Minibinder design against a GFA family protein from Loktanella sp. IMCC34160

Target: MRAGSKPPLAATANRATVAKRGARRYGTTFRPRTWRSSWGKTMARLTGRCLCGAVRWETDGPVLWAGHCHCDSCRRATSAPFTTFFGVPRDGVVWTGQLADHVTSGGSVRRQFCPDCGSQLTYQSTRWPEETHLYAASLDDPSQITPAAHFHFEEKLPWLAITDDLPKYAATADGAVPIQDQ

Starting binder: QQQERRERYERFLREALRQLGAHNPPEEFKIQNAFEMLERLDEGDEEQEEQLEYMLYIIQNELEMFQEEQRQQ

Predicted structure:
Amino acid sequence: MRAGSKPPLAATANRATVAKRGARRYGTTFRPRTWRSSWGKTMARLTGRCLCGAVRWETDGPVLWAGHCHCDSCRRATSAPFTTFFGVPRDGVVWTGQLADHVTSGGSVRRQFCPDCGSQLTYQSTRWPEETHLYAASLDDPSQITPAAHFHFEEKLPWLAITDDLPKYAATADGAVPIQDQ
Amino acid sequence: QQQERRERYERFLREALRQLGAHNPPEEFKIQNAFEMLERLDEGDEEQEEQLEYMLYIIQNELEMFQEEQRQQ
């Protein structure tokens, strides 16, 4: 297995993705030790793989969030009517096998996939620099994740019927109001 | 001292919810998860404490990014 097959996201971010300390007064600082204490030692954990099994992943979480994304980019990337993701700490995933990268949106989005079978496995964005988003459908036991919302619901395909009671947001952007609360 | 740390974490989470929850619903879910972790924390369990602190670190980064965006308006 070859180390270092995935480069970091592009170092230069546009203004909307650059995080700088804005207000010193709220600056209570949580600086935990590097996320490594659960590395390889673990406990009850989440596992998954690509279709052919050449790429596998493990994580101890924590699961930060989980949701359904209806955006056009996610639909085209997977050829699916929507995609379910969950977020974990960026460094919190242990990989077996080699991932291939596809970088879009001017360097701000990286999607990783199995080069042998094409299964999409990760989504990473400079908008969430501390997170890796994993495709929930790649879980060995998908029941371990419970999605909490729909995002980019205004982009939902018109022939798809969604009738669950989850909050439905037009976008994931700041200031979004759930459509069903209208 | 463990009680003081718990109160500090709770105070931070309430403030983060106040600022982020109304403006970024996915971050509201992260904050709610952190409250649940804090409520169930076995103090002295280093693994649970480390996981909670990392989640707080992630929430803090989102709060800083949000505040920077507000400042640039």
């Amino acid at each position: 297995m070859r180390a270092g097959s995935k480069p970091p996201l592009a170092a230069t971010a546009n203004r909307a993705t650059v995080a700088k300390r804005g207000a010193r007064r709220y600056g209570t600082t949580f600086r935990p030790r590097t996320w490594r204490s659960s590395w390889g030692k673990t406990m009850a954990r989440l596992t998954g793989r690509c279709l052919c099994g050449a790429v596998r992943w493990e994580t101890d979480g924590p699961v930060l969030w989980a949701g359904h994304c209806h955006c056009d980019s996610c639909r085209r990337a997977t050829s699916a009517p929507f995609t379910t993701f969950f977020g974990v700490p960026r460094d919190g995933v242990v990989w077996t096998g080699q991932l291939a990268d596809h970088v879009t949106s001017g360097g701000s989005v990286r999607r990783q996939f199995c080069p042998d079978c094409g299964s999409q496995l990760t989504y990473q964005s400079t908008r969430w620099p501390e997170e890796t988003h994993l495709y929930a459908a790649s879980l060995d036991d998908p029941s371990q994740i419970t999605p909490a919302a729909h995002f980019h619901f205004e982009e939902k395909l018109p022939w798809l019927a969604i009738t669950d009671d989850l909050p439905k947001y037009a976008a994931t952007a700041d200031g979004a109001v759930p459509i069903q609360d209208q | 001292q463990q009680q003081e740390r718990r109160e500090r974490y709770e105070r931070f989470l309430r403030e983060a919810l106040r600022q982020l929850g109304a403006h970024n619903p996915p971050e509201e879910f992260k904050i709610q998860n952190a409250f649940e972790m804090l409520e169930r924390l076995d103090e002295g369990d280093e693994e649970q404490e480390e996981q909670l602190e990392y989640m707080l670190y992630i929430i803090q980064n989102e709060l800083e990014m949000f505040q920077e965006e507000q400042r640039q308006q």

All structures are computed, and changes in binding reflect how a prediction model judges each variant's interface, not measurements.

Trial 1. K30A+Q51D+Q60E+Q67R. Binder K30 lies against target L64 and W65 and salt-bridges to E131. Binder Q51 and Q67 hydrogen-bond to the target's D60 backbone and Y26 respectively, while Q60 grazes target F30. The variant ranks worse than the start, which remains the template. It cannot be placed reliably on the target, so its contacts offer no explanation.

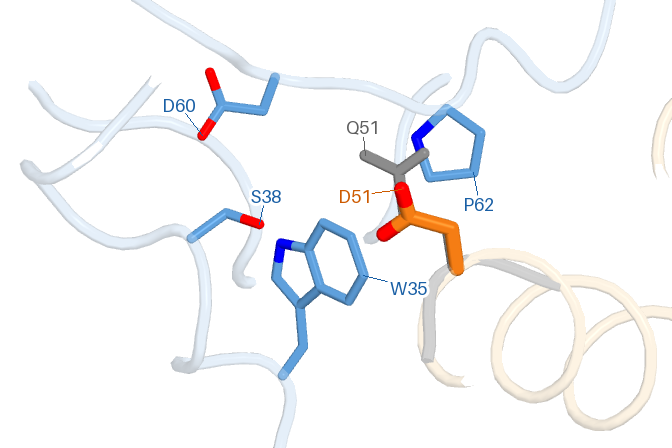
Q51D laid onto the earlier pose near target W35, S38, D60 and P62, with the old side chain gray, the new one orange and target residues blue. Throughout, dashed lines are the polar contacts of just the one model drawn; a bond that most other predictions lack is treated as absent in the text.

Trial 2. P26M+E28R+E62N. On binder helix 2, P26 touches target F151 and E28 has no steady partner. On helix 3, E62 pairs with target R127 but sits near the like-charged E131. The modelled interaction gets far stronger, and this becomes the template. M26 reaches the target's aromatic W65, W128 and F151, R28 hydrogen-bonds to target Y169, and N62 to target E131. Greater burial and less repulsion probably help, though their shares cannot be separated.

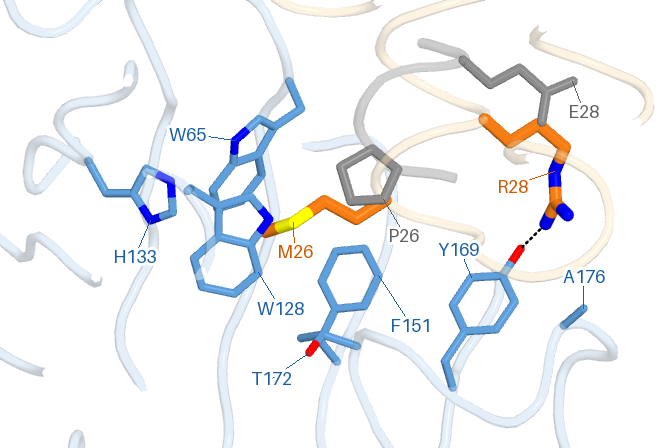
P26M and E28R with target W65, W128, F151 and Y169.

Trial 3. K30A+E47D+I58V. Binder K30 still contacts target L64, W65 and E131. On helix 3, E47 rests on target S38, and I58 on target E130 and E131. The set is predicted to be damaging. V58 adds target L64 and P89, but D47 makes only glancing contact and A30 retains only L64. Losing the lysine's salt bridge, along with binder E27's hydrogen bond to target W128, may be costly here.

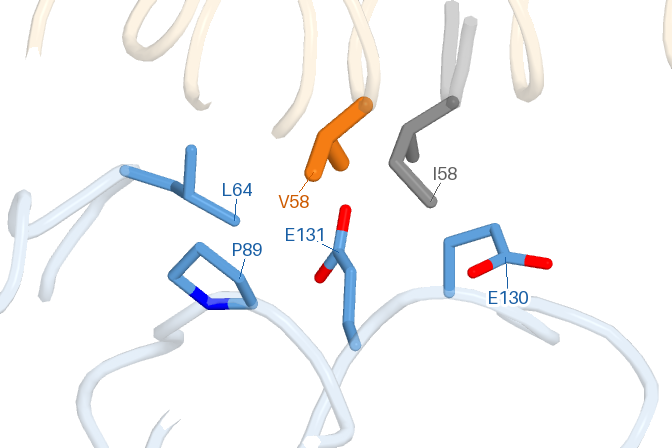
I58V with target L64, P89, E130 and E131.

Trial 4. E46D+Q51E+I58V. Binder E46 has no steady partner, Q51 touches target W39, M43 and the D60 backbone, and I58 lies on target E130 and E131. This variant is predicted to bind far worse. The binder shifts, E51 only skims target P62, and binder F29 leaves target Y169, although V58 gains target L64. The lost contacts may explain the drop.

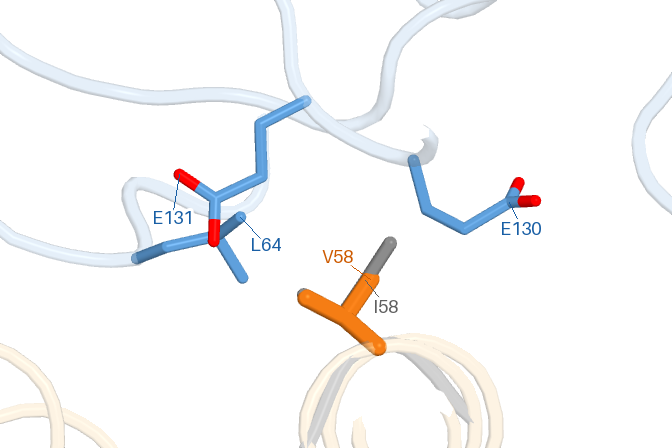
I58V with target L64, E130 and E131, the old binder laid onto the new pose.

Trial 5. Q51F+E53R+L56Y. Of these helix 3 residues, only Q51 steadily engages the target, at W39, M43 and D60. The substitutions are predicted to destabilize the complex greatly. F51 meets target W39, M43 and P62, while R53 and Y56 find no partner. The binder moves, losing contacts from F29 to target Y169 and from I58 and N62 to target E131, which probably outweighs any local gain.

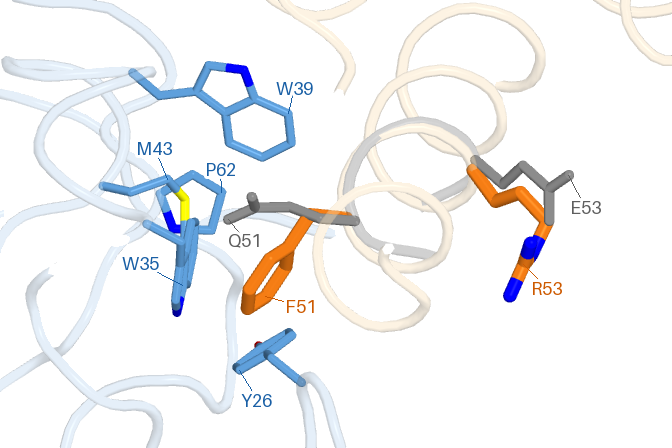
Q51F and E53R near target W35, W39, M43 and P62, the old binder laid onto the new pose.

Trial 6. F29I+E47D+I58V. Binder F29 spans target A148, A149, F151 and Y169, E47 touches target S38, and I58 touches target E130 and E131. The combination ranks far better and becomes the template. I29 settles against target W65 and A148, D47 against M43, and V58 adds target L64 and P89. Binder Q60 gains a hydrogen bond to the target F30 backbone. Trial 3 shared the other two substitutions, suggesting that the compact isoleucine, the retention of K30, or both make the difference.

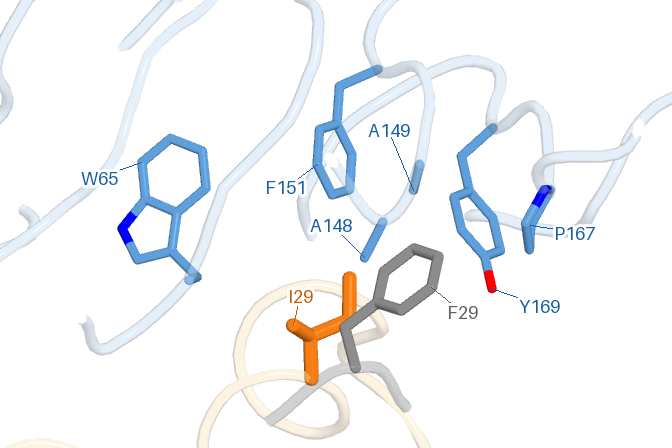
F29I with target W65, A148, A149, F151 and Y169.

Trial 7. E7R+Q48G+N61K. Binder E7 and Q48 lack steady contacts, and N61 leans on target E130. The changes are predicted to be tolerated without gain, so the template stays. R7 finds no partner, G48 brushes target T42, and K61 rests on target E130 without a salt bridge. The interface is little altered.

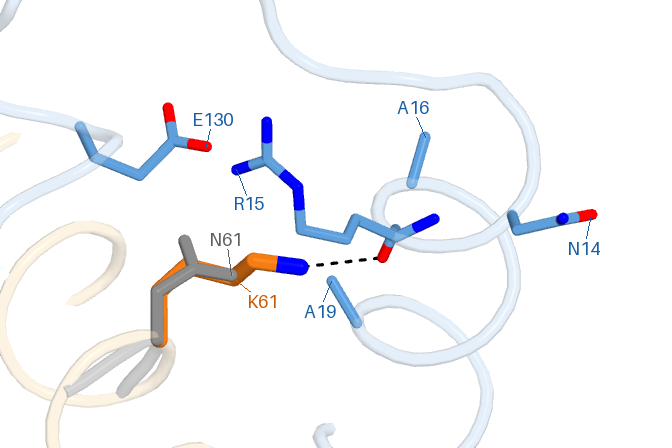
N61K with target E130 and nearby N14, R15, A16 and A19.

Trial 8. E27D+K30A+Q48G+N61K. Binder E27 sits near the acidic target E131, and K30 contacts target L64, W65 and E131. Q48 has no partner, and N61 touches target E130. This set is predicted to be advantageous and becomes the template. D27 salt-bridges to target R127 and hydrogen-bonds to W128, though it remains near E131. A30 keeps target L64, and binder P25 and I29 pick up target F151. Given trial 7, the gain probably comes from E27D and K30A. The shorter acid's bonds may offset the lysine's removal, which was part of two earlier setbacks.

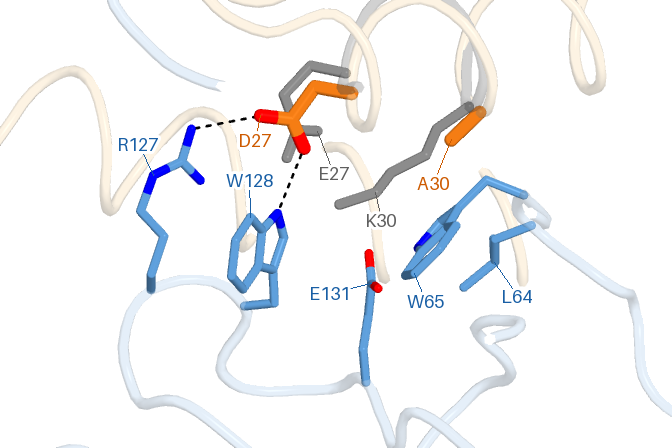
K30A and E27D with target L64, W65, R127, W128 and E131.

Trial 9. Q2R+M55Y+M65Q. Binder Q2 makes no steady contact, M55 covers target P62 and L64, and M65 lies along target R127 and P129. The modelled interaction gets weaker. Q65 and Y55 keep those partners, and Y55 adds a hydrogen bond to the L64 backbone. However, binder Y54 loses target P62 and G92, and E50 stops packing against target W39. The bulkier ring may disturb its neighbours.

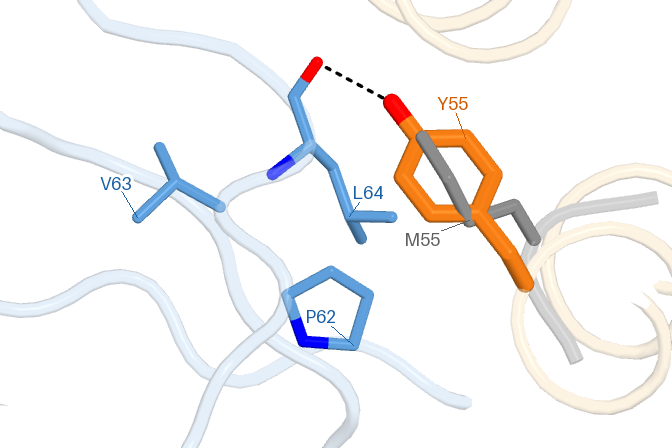
M55Y with target P62, V63 and L64.

Trial 10. L20W+H23Y+Q60Y. Binder L20 grazes target R127, H23 shares a backbone hydrogen bond with target D174, and Q60 both packs against target F30 and bonds to its backbone. The variant ranks far worse. W20 has no partner, Y23 only skims the target's T172–A176 loop, and Y60 turns to target G22. Binder F12 also leaves target F30. The larger rings seem to give up two hydrogen bonds for little packing.

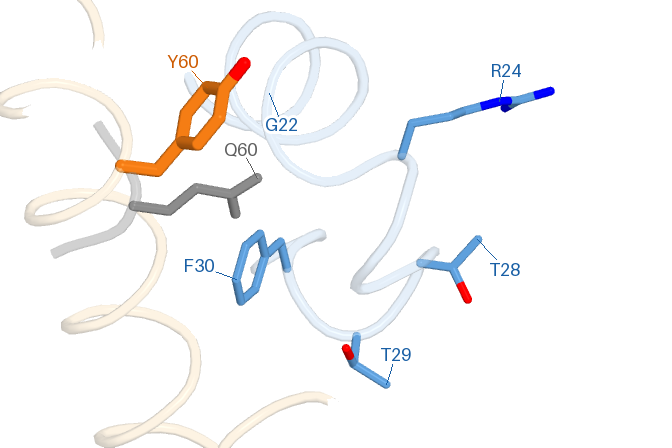
Q60Y with target G22, T28, T29 and F30.

Trial 11. R8E+L20A+E53R+Q60E. Binder R8, L20 and E53 lightly touch target T28, R127 and F30 respectively, while Q60 holds the F30 backbone. These substitutions are predicted to destabilize the complex. R53 now lies on target F30, but A20 has no partner and E8 and E60 only brush that loop. Glutamate, unlike glutamine, cannot donate a side-chain hydrogen bond, which may account for part of the loss.

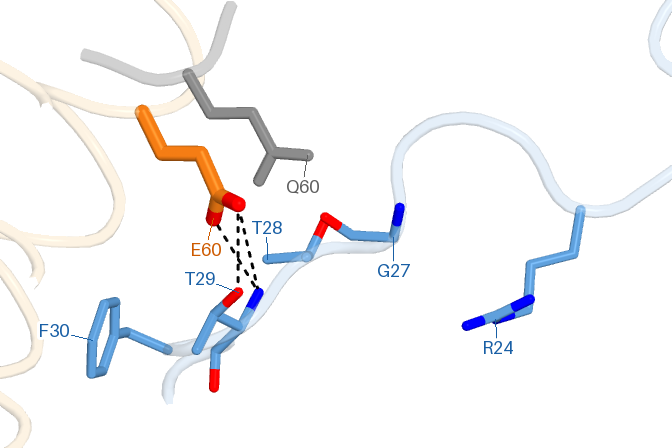
Q60E with target G27, T28, T29 and F30.

Trial 12. R6L+E39A+M65Q. Binder R6 and E39 have no steady partners, and M65 contacts target R127 and P129. The ranking is about unchanged, and the template stays. Although the pose shifts, Q65 keeps both contacts, and L6 and A39 gain none. Position 65 appears to accept a polar chain of similar length, making M55Y the likelier cause in trial 9.

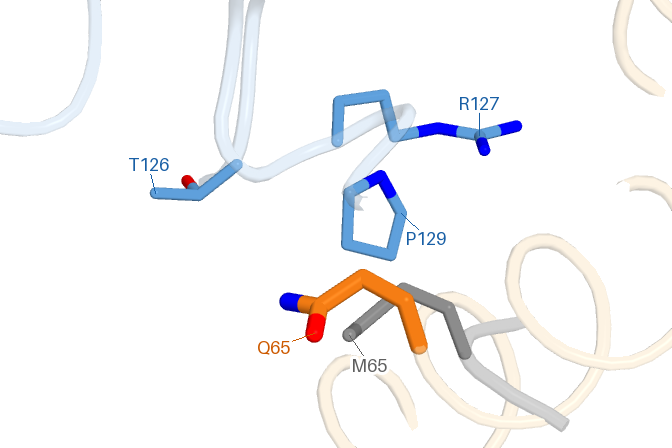
M65Q with target T126, R127 and P129.

Trial 13. M26R+Q51E+Y54R. Binder M26 sits among target W65, W128 and F151, and Q51 touches target M43 and P62. Binder Y54 packs against target W35, W39, P62 and P89 and hydrogen-bonds to D91 and the G92 backbone. The set is predicted to be tolerated, leaving the template in place. R26 keeps all three aromatic partners, which can suit arginine's long chain and flat cationic tip. E51 keeps target P62, and R54 keeps P62 and P89 while bonding to the target G61 backbone. The contacts do not explain why losing the tyrosine's other partners costs so little.

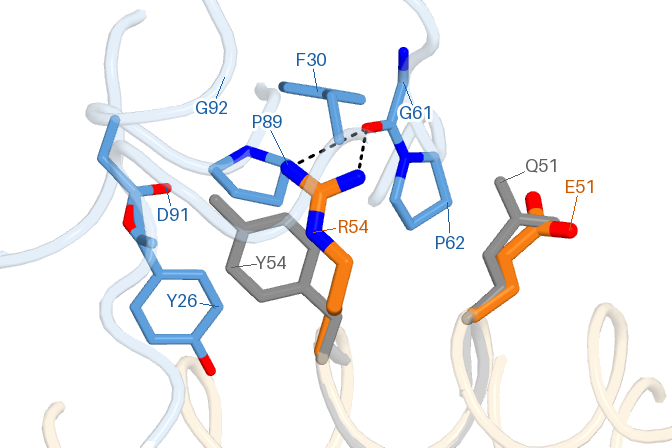
Y54R and Q51E near target G61, P62, P89, D91 and G92, the old binder laid onto the new pose.

Trial 14. E15L+P25Y+A30L+K61Y. Binder E15 touches target Y26, and P25 touches target F151, Y169 and T172. Binder A30 rests on target L64, and K61 on target E130. Predicted binding is far worse. All four keep their partners, with Y25 also bonding to the target H152 backbone and Y61 to that of A13. Yet binder Y54 loses target P62 and G92, M55 loses target L64, and R71 nears the like-charged target R21. Added bulk may lift helix 3 from its seat.

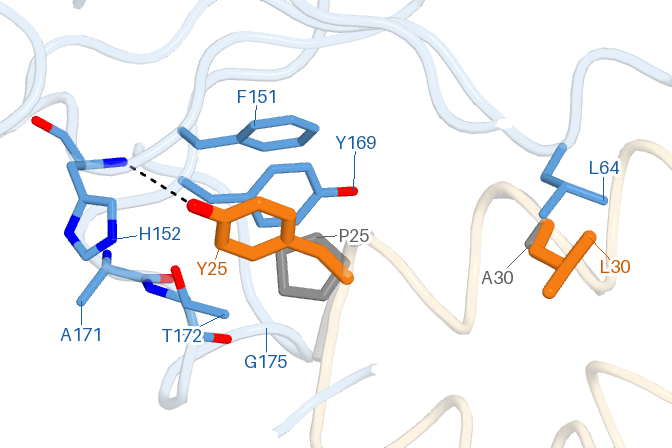
P25Y and A30L with target L64, F151, H152, Y169 and T172.

Trial 15. Q19K+R28Q+L56F. Binder Q19 hydrogen-bonds to target Y26, R28 does so to target Y169, and L56 touches target F30. The modelled interaction holds about steady, and the template is kept. K19 loses its bond, F56 stays on target F30, and Q28 preserves the Y169 bond while reaching target A176. Hydrogen bonding may matter more than positive charge at position 28.

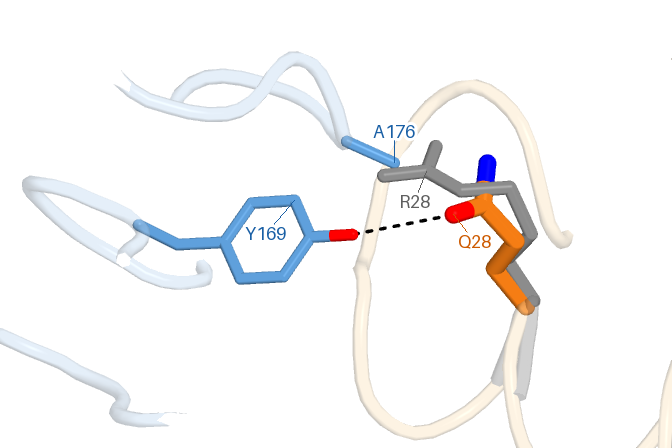
R28Q with target Y169 and A176.

The best design is the trial 8 template, which carries the substitutions of trials 2, 6 and 8. It ranks far better than the start, and its interface is predicted with confidence.

Final binder: QQQERRERYERFLREALRQLGAHNPMDRIAIQNAFEMLERLDEGDEDGEEQLEYMLYVIQKNLEMFQEEQRQQ

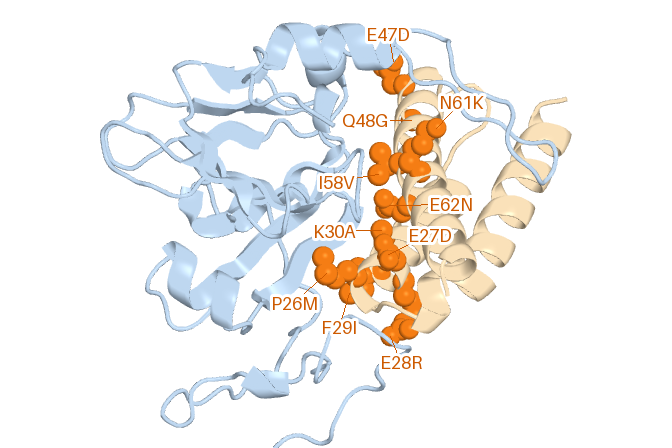
The final complex, with the target pale blue, the binder pale orange and side chains that differ from the start as orange spheres.

On binder helix 2, the predictions favor a long side chain at 26, methionine or arginine, among target W65, W128 and F151. Beside it they favor proline at 25, aspartate at 27 for target R127 and W128, a hydrogen-bonding residue at 28 for target Y169, and compact isoleucine at 29. Alanine at 30 is favored only in the background containing D27 and I29.

On helix 3, they favor methionine at 55 and valine at 58 over target L64, glutamine at 60 for the target F30 backbone, and neutral asparagine at 62 beside target E131. Tyrosine or arginine at 54 covers target P62 and P89, and binder Y9, F12, L56 and Y57 surround target F30.

The predictions disfavor sets that put new aromatic rings at binder positions 20, 23, 25, 51, 55, 60 or 61, or glutamate at 60, although none of these was tested alone. Extra local contacts are not expected to pay when they loosen the binder's hold elsewhere.